Designing an antibody Fv against an MTH1187 family thiamine-binding protein

The target is an MTH1187 family thiamine-binding protein from Flaviflexus, possibly a single domain of it: MLLAFSVAPTTTDSPDGSVSQAVADAIAIVRASGLPYETTSMFTTIEGEWDEVMAVVKEATEAVSAVSPRVSLVMKADIRPGYTGQLTEKVERVNKLLS

The starting design pairs a heavy-chain variable domain (HC) with a light-chain one (LC): VH: EVQLVESGGGLIQPGGSLRLSCAASGFTGLVLLESWVRQAPGKGLEWVSVIRFSGLTYYADSVKGRFTISRDNSKNTLYLQMSSLRAEDTAVYYCARLSPPDGDYWGQGTMVTVSS VL: DIQMTQSPFTLSASVGDRVTITCRASQSNSKGLNWYQQKPGKAPKLLIYAADTLQSGVPSRFSGSESGTDFTLTISSLQPEDFATYYCQQLYYRSLTFGQGTKVEIK

Predicted complex (target, then binder):
């Protein structure tokens, strides 16, 4: 499956930038997962099996919740049983059409 | 100063049990992964077990059901409980930690010898 | 499980040579690949993480690259201190599998 997600604190009273570090830690969790991923300005997209992807999203969410009493999580999944390599193939398909 | 110090290695008979400890100090960042890696004499590195930030644990097939990874965050210590030990478990056991911004850090290793 | 195929097992080289070590993953889309250097009697030392990112304090003669399932460690000009064994490691959420290792020896 492909899963695009965004996790953010909904409130912050921290003047020391601990919210920025929590978001950086969430991204580090995605990188340390070994799953294929791509980060854009709005979303991080990961590819893997359901249990793999959801465990990573849960960890990333927990990293943000460690410094925020309230967390916003938005997810969109593209679920195609039996397909892999979709993260790069979707982008490559569009790029071919635009060239 | 960042340090990882393994202890608890030694000589044990086949079928025996042993608990390894890894004491950590000087880390300031989030602990993403804590792991055990072993190296048999004259052989390559072999991953043994990992505990992730969430507390989820995973094991190499060669040790599943015999080894248990755990941590005590109040003591900043990682453990490996080994049971049903076999001759092929003979190795130097390293603990390792991934903790940005500190990076990937390893202890010095502790020797486990399983021999009759 | 992810399997890592590392090649060559042994490499003979001279000081100043360009050295390339290859690691192939059984799955095509991982960026969680590390490269380690190990000298006898010492713990492994991280050189490269995330396939291509140089660890702090590691000389710039070391570099990593990826193409599909193929990952390479390159030493642009081999130095006397670089004679060691090198390992790739795949960081995967269920496993942290190592390649078999490559021993770099004096020619």

Numbering is sequential along each chain, and residues without an HC or LC label belong to the target. No experiment backs the structures or binding outcomes here; all are predictions.

The Fv sits across two helices and the loop running from Ser33 to Pro36. On one helix, HC Leu30 rests against Asp25, and HC Leu32 against Ala28 and Ile29. On the other, HC Arg52 forms a salt bridge with Glu59, HC Ser54 hydrogen-bonds to that glutamate, and HC Phe53 lies against Glu62. LC Ser30, Tyr92 and Tyr93 meet the loop, the tyrosines also reach Glu52, and LC Lys31 touches Tyr37 on a strand.

Each round is compared with the parent sequence, the best design so far. Substitutions are carried forward only if they improve on it.

What happens with HC Arg52Lys/LC Tyr93Arg? In the parent, the arginine pairs with Glu59, while the tyrosine lies against Glu52 and makes a backbone hydrogen bond with Ser33. Computed binding is about unchanged. The pose shifts: HC Lys52 leaves Glu59 to bond with the Ser33 backbone, and LC Arg93 forms salt bridges with Glu49 and Glu52. The new charge pairs may simply offset the lost one.

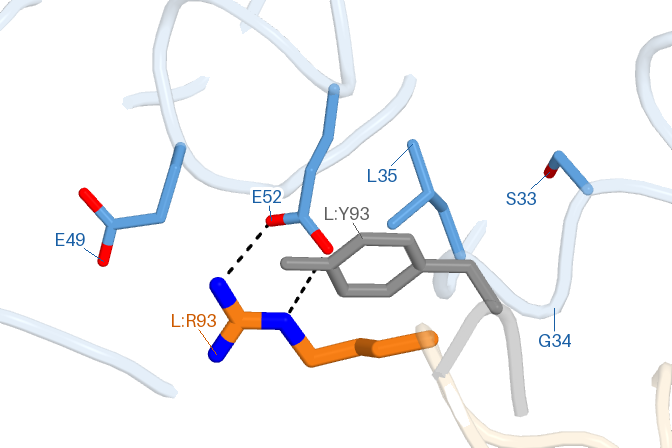
LC Tyr93Arg near Ser33, Gly34, Leu35, Glu49 and Glu52, with the old binder overlaid on the new pose, the old side chain gray, the new one orange and target residues blue. Dashes in these pictures mark polar contacts in a single prediction; the text counts only contacts that most of the models share.

How does LC Leu91Thr fare? This CDR-L3 leucine only grazes Ala32, Ser33 and Gly34. Computed binding goes down sharply, and the variant cannot be placed reliably on the target. Such light contacts do not explain so large a drop, though a smaller, more polar side chain might support the binding loop less well.

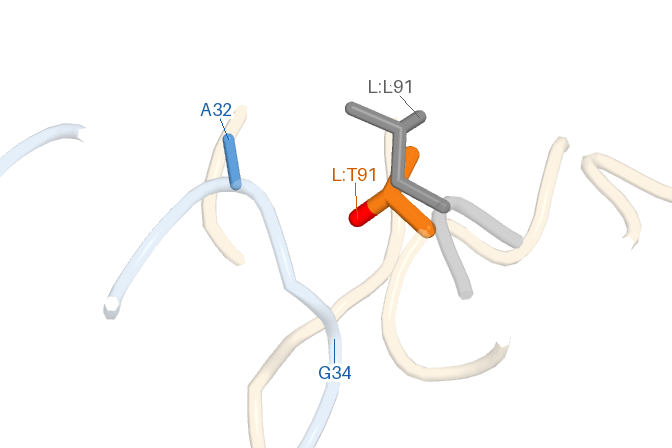
LC Leu91Thr overlaid on the parent's pose, with Ala32 and Gly34.

What about LC Asn29Ile, in CDR-L1? The asparagine brushes Gly34, Leu35 and Pro36. The substitution is predicted to be harmful, and the resulting pose is too uncertain to interpret. An amide can hydrogen-bond to exposed loop backbone, an option that isoleucine's side chain lacks, which may account for the loss.

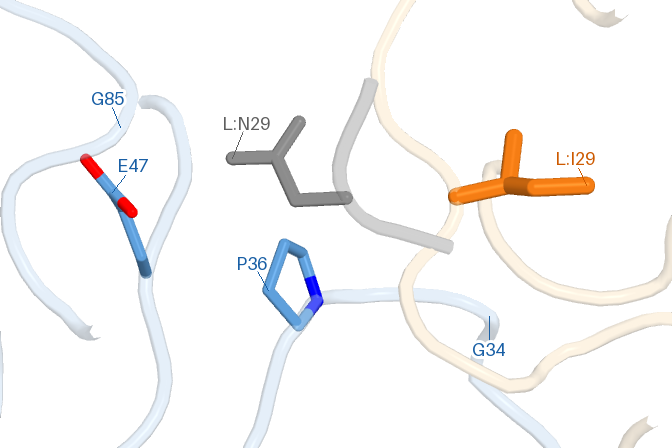
LC Asn29Ile overlaid on the parent's pose, with Gly34, Pro36, Glu47 and Gly85.

What does LC Tyr93Phe do? It removes just the hydroxyl from the ring that lies against Glu52. Computed binding goes up, and this variant becomes the parent sequence. The backbone bond to Ser33 survives, and the ring now contacts Ala55 and Val56 as well as Glu52. A wholly nonpolar ring probably settles more easily against these hydrophobic helix residues.

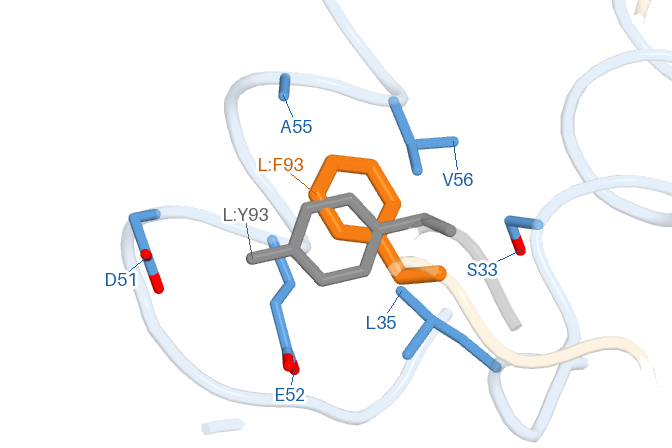
LC Tyr93Phe with Ser33, Leu35, Asp51, Glu52, Ala55 and Val56.

Does HC Leu30Met/LC Tyr92Phe make a difference? In the current parent, the leucine touches Asp25 and Ala63, and the tyrosine rests on Leu35 and hydrogen-bonds to Glu52. Together the substitutions are predicted to be harmless but no help. HC Met30 trades Ala63 for Ile29, while LC Phe92 loses the hydrogen bond and merely skims Ser33 and Gly34. A gain at one site could be masking a loss at the other.

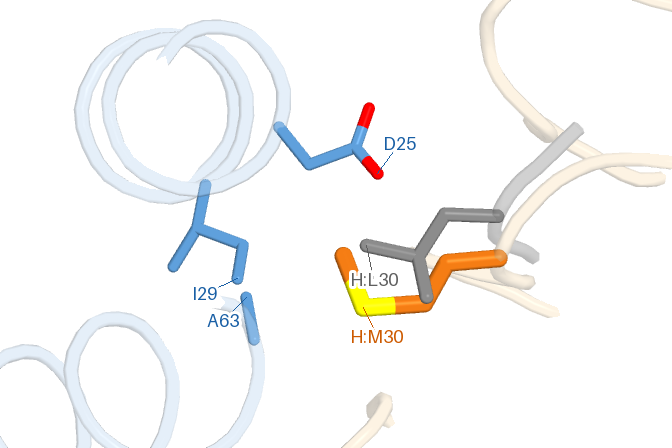
HC Leu30Met with Asp25, Ile29 and Ala63.

What follows from HC Pro100Ser? This CDR-H3 proline sits against Ala28. The substitution is computed to be favorable and joins the parent sequence. The serine has no lasting contact with the target, but HC Ser99 now meets Ala32, and LC Leu91 closes onto Ser33 and Gly34. HC Phe53 also lets go of Glu62. The benefit seems indirect: without proline's backbone constraint, the loop may let nearby residues seat better.

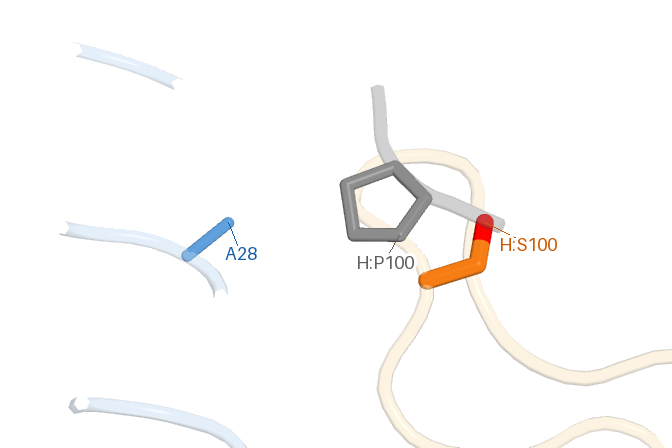
HC Pro100Ser with Ala28.

How does LC Asn29Leu compare? By now the asparagine hydrogen-bonds to the Gly34 backbone and lies against Pro36. By the model, the variant is less likely to bind. Leucine hardly reaches Gly34, and LC Leu91 loses its hold on the loop. With isoleucine also unfavorable here, the likely need is a polar group that can bond to the backbone.

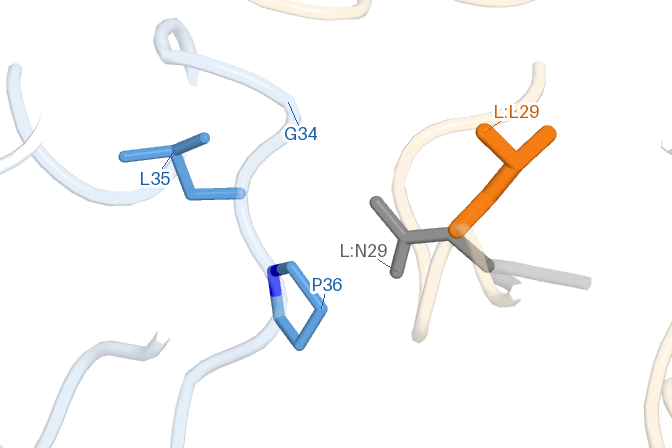
LC Asn29Leu with Gly34, Leu35 and Pro36.

What comes of HC Phe53Leu/Ser54Asp, in CDR-H2? The phenylalanine spans Ile29, Glu59 and Ala63, and the serine bonds to Glu59 through both backbone and side chain. Computed binding goes down. HC Leu53 retains only Ile29, while HC Asp54 keeps the backbone bond but brings a negative charge close to Glu59. Reduced packing and repulsion are both plausible causes, and this round cannot separate them.

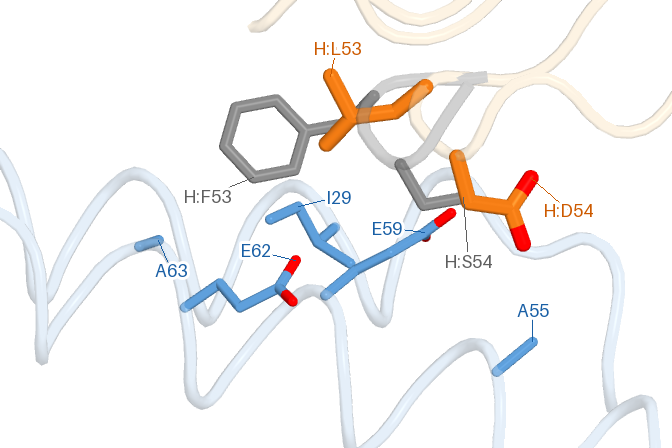
HC Phe53Leu/Ser54Asp with Ile29, Ala55, Glu59, Glu62 and Ala63.

What is the effect of HC Leu30Tyr? In this parent, the CDR-H1 leucine rests on Asp25 alone. The substitution is computed to be unfavorable. Tyrosine touches the same aspartate and gains nothing else, so the contacts offer no clear explanation. The bulky ring may fit less comfortably than an aliphatic chain.

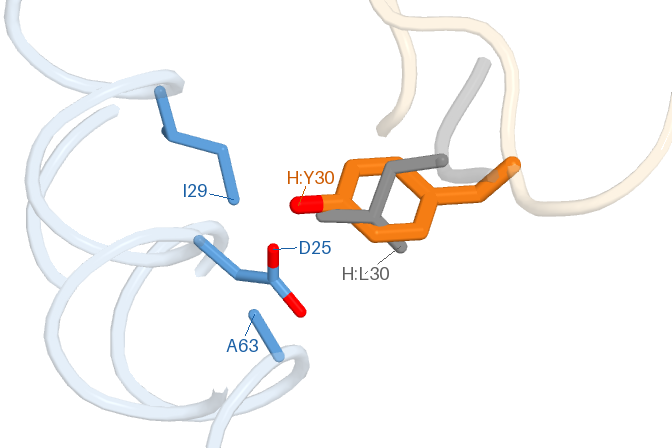
HC Leu30Tyr with Asp25, Ile29 and Ala63.

How does the design respond to HC Arg52Gln/Ser54Asp? Both original residues engage Glu59, one by a salt bridge and the other by hydrogen bonds. Computed binding goes down steeply. HC Gln52 scarcely reaches the glutamate, and HC Asp54 sits near it without bonding. The pose shifts, and LC Arg94 takes up a salt bridge to Glu59. Removing a positive charge while adding a negative one probably makes CDR-H2 a poor match for this acidic spot.

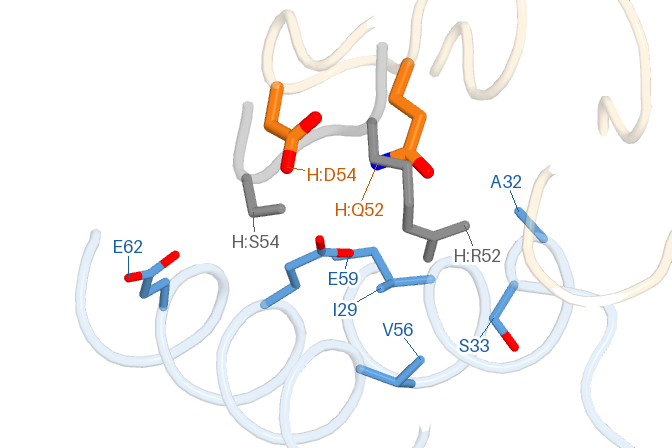
HC Arg52Gln/Ser54Asp with Ile29, Ala32, Ser33, Val56, Glu59 and Glu62.

Where does HC Leu56Ile/LC Phe93Ser lead? The leucine is only just in contact with Ala55, whereas the phenylalanine covers Leu35, Glu52, Ala55 and Val56. The pair is predicted to be harmful. HC Ile56 remains equally peripheral. LC Ser93 adds hydrogen bonds to Glu52 and the Gly34 backbone but gives up the ring's packing. That lost packing is the likelier cause, although neither substitution is tested alone.

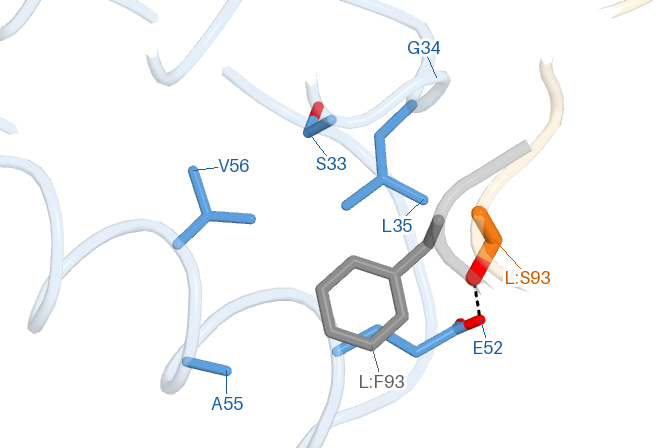
LC Phe93Ser with Ser33, Gly34, Leu35, Glu52, Ala55 and Val56.

And LC Phe93Thr by itself? It replaces the same ring, which links Leu35 in the loop to Glu52, Ala55 and Val56 on the helix. By the model, this variant is far less likely to bind. Threonine keeps the Ser33 backbone bond and touches Leu35 but misses the helix, and contacts from HC Ser99, LC Asn29 and LC Leu91 fall away too. It appears too short to bridge the two surfaces.

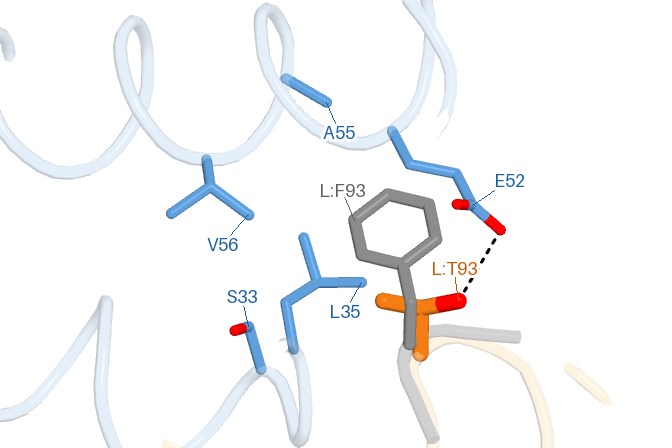
LC Phe93Thr with Ser33, Leu35, Glu52, Ala55 and Val56.

What results from HC Arg52Met/LC Phe93Tyr? The arginine supplies the salt bridge to Glu59, and the phenylalanine covers the patch around Val56. The combination is computed to be strongly unfavorable, and no dependable pose emerges. It undoes the earlier gain at LC position 93, and methionine cannot form a salt bridge, so both substitutions probably contribute.

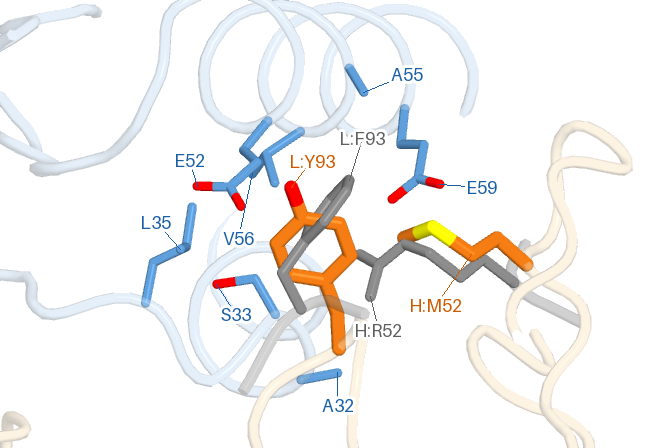
HC Arg52Met/LC Phe93Tyr overlaid on the parent's pose, with Ala32, Ser33, Leu35, Glu52, Ala55, Val56 and Glu59.

How does HC Leu30Ile/LC Leu96Ile turn out? The HC leucine touches Asp25, and the LC one, in CDR-L3, has no consistent target contact. The pair is predicted to be helpful, and both enter the parent sequence. HC Ile30 adds Ile29, while LC Ile96 stays clear of the target. HC Arg52 gains a bond to the Ser33 backbone, and LC Asn29 switches its backbone partner from Gly34 to Leu35. Hydrophobic packing on Ile29 may help, but methionine also reached it without a net gain, and LC Ile96 could act indirectly.

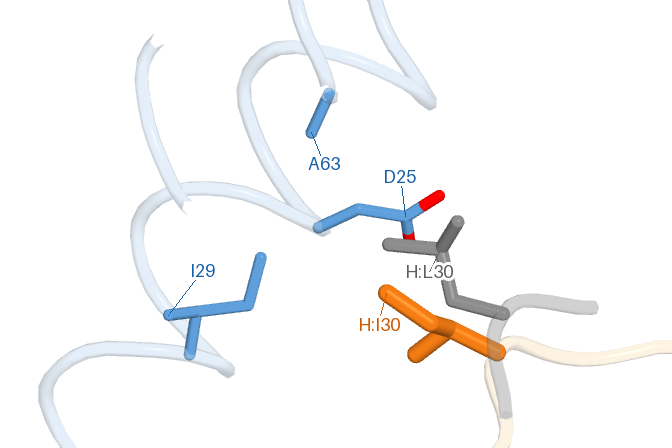
HC Leu30Ile with Asp25, Ile29 and Ala63.

What does HC Ser54Tyr bring? The serine holds Glu59 with backbone and side-chain hydrogen bonds. Computed binding goes down. Tyrosine lies against Glu59 and Glu62 but makes neither bond. The wider contact apparently cannot replace a small hydroxyl side chain positioned right at the carboxylate.

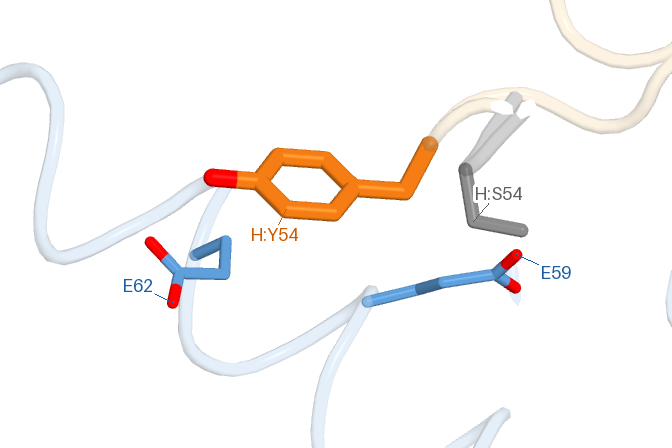
HC Ser54Tyr with Glu59 and Glu62.

Does LC Gly32Ser alter anything? This CDR-L1 glycine makes no regular contact with the target. Computed binding holds about level, so the parent keeps glycine. The serine is also out of reach of the target, suggesting room for a small side chain but nothing for it to engage.

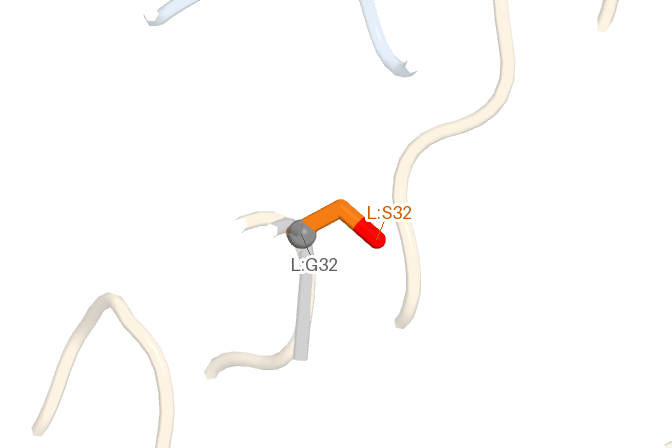
LC Gly32Ser, with no target residue near enough to draw.

What is the outcome of HC Phe53Tyr/LC Leu91Ile? The phenylalanine contacts Ile29 and Glu59, and the leucine contacts Ala32 and Gly34. By the model, the variant is about as likely to bind as the parent, which stays in place. HC Tyr53 extends to Ala63, while LC Ile91 only brushes Gly34. Both keep the general character of the old side chains, and their small effects may cancel.

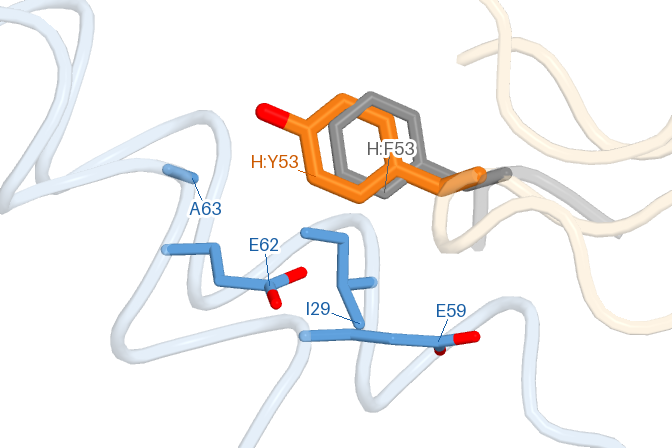
HC Phe53Tyr with Ile29, Glu59, Glu62 and Ala63.

The best design overall carries HC Leu30Ile/Pro100Ser and LC Tyr93Phe/Leu96Ile. It is predicted to bind far better than the starting design, with moderate confidence in the modelled interface. Its sequence is: VH: EVQLVESGGGLIQPGGSLRLSCAASGFTGIVLLESWVRQAPGKGLEWVSVIRFSGLTYYADSVKGRFTISRDNSKNTLYLQMSSLRAEDTAVYYCARLSSPDGDYWGQGTMVTVSS VL: DIQMTQSPFTLSASVGDRVTITCRASQSNSKGLNWYQQKPGKAPKLLIYAADTLQSGVPSRFSGSESGTDFTLTISSLQPEDFATYYCQQLYFRSITFGQGTKVEIK

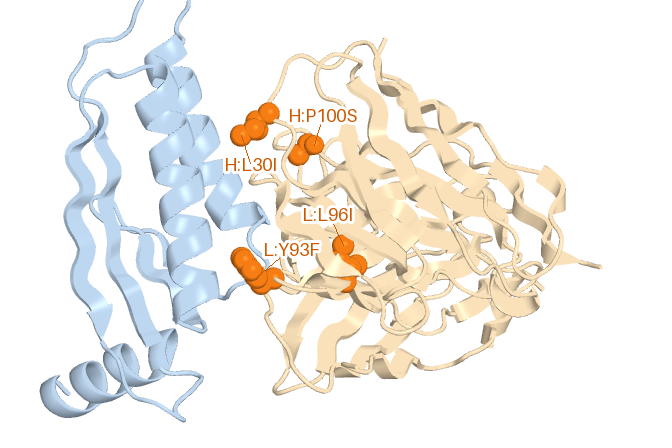
The whole final complex, with the target pale blue, the binder pale orange and side chains that differ from the start as orange spheres.

What does this target want from a binder? The predictions favor hydrophobic packing on both helices. Phenylalanine is the preferred residue at LC position 93, where it covers Leu35, Glu52, Ala55 and Val56. Aliphatic side chains at HC positions 30 and 32 and an aromatic ring at HC position 53 surround Ile29. Beside Ala32 and Gly34, LC position 91 favors a leucine-sized nonpolar residue.

The acidic helix favors positive charges and hydrogen-bond donors: HC Arg52 and HC Ser54 at Glu59, and LC Arg94, which pairs with Asp51 and Glu52 in the final model. The target's loop offers backbone for LC Asn29 to bond with, and serine is preferred to proline at HC position 100.

The predictions argue against small polar residues at LC position 93, threonine at LC position 91, aliphatic residues at LC position 29, and tyrosine at HC positions 30 and 54. They also discourage a neutral residue at HC position 52 or aspartate at HC position 54, though that evidence comes only from paired substitutions.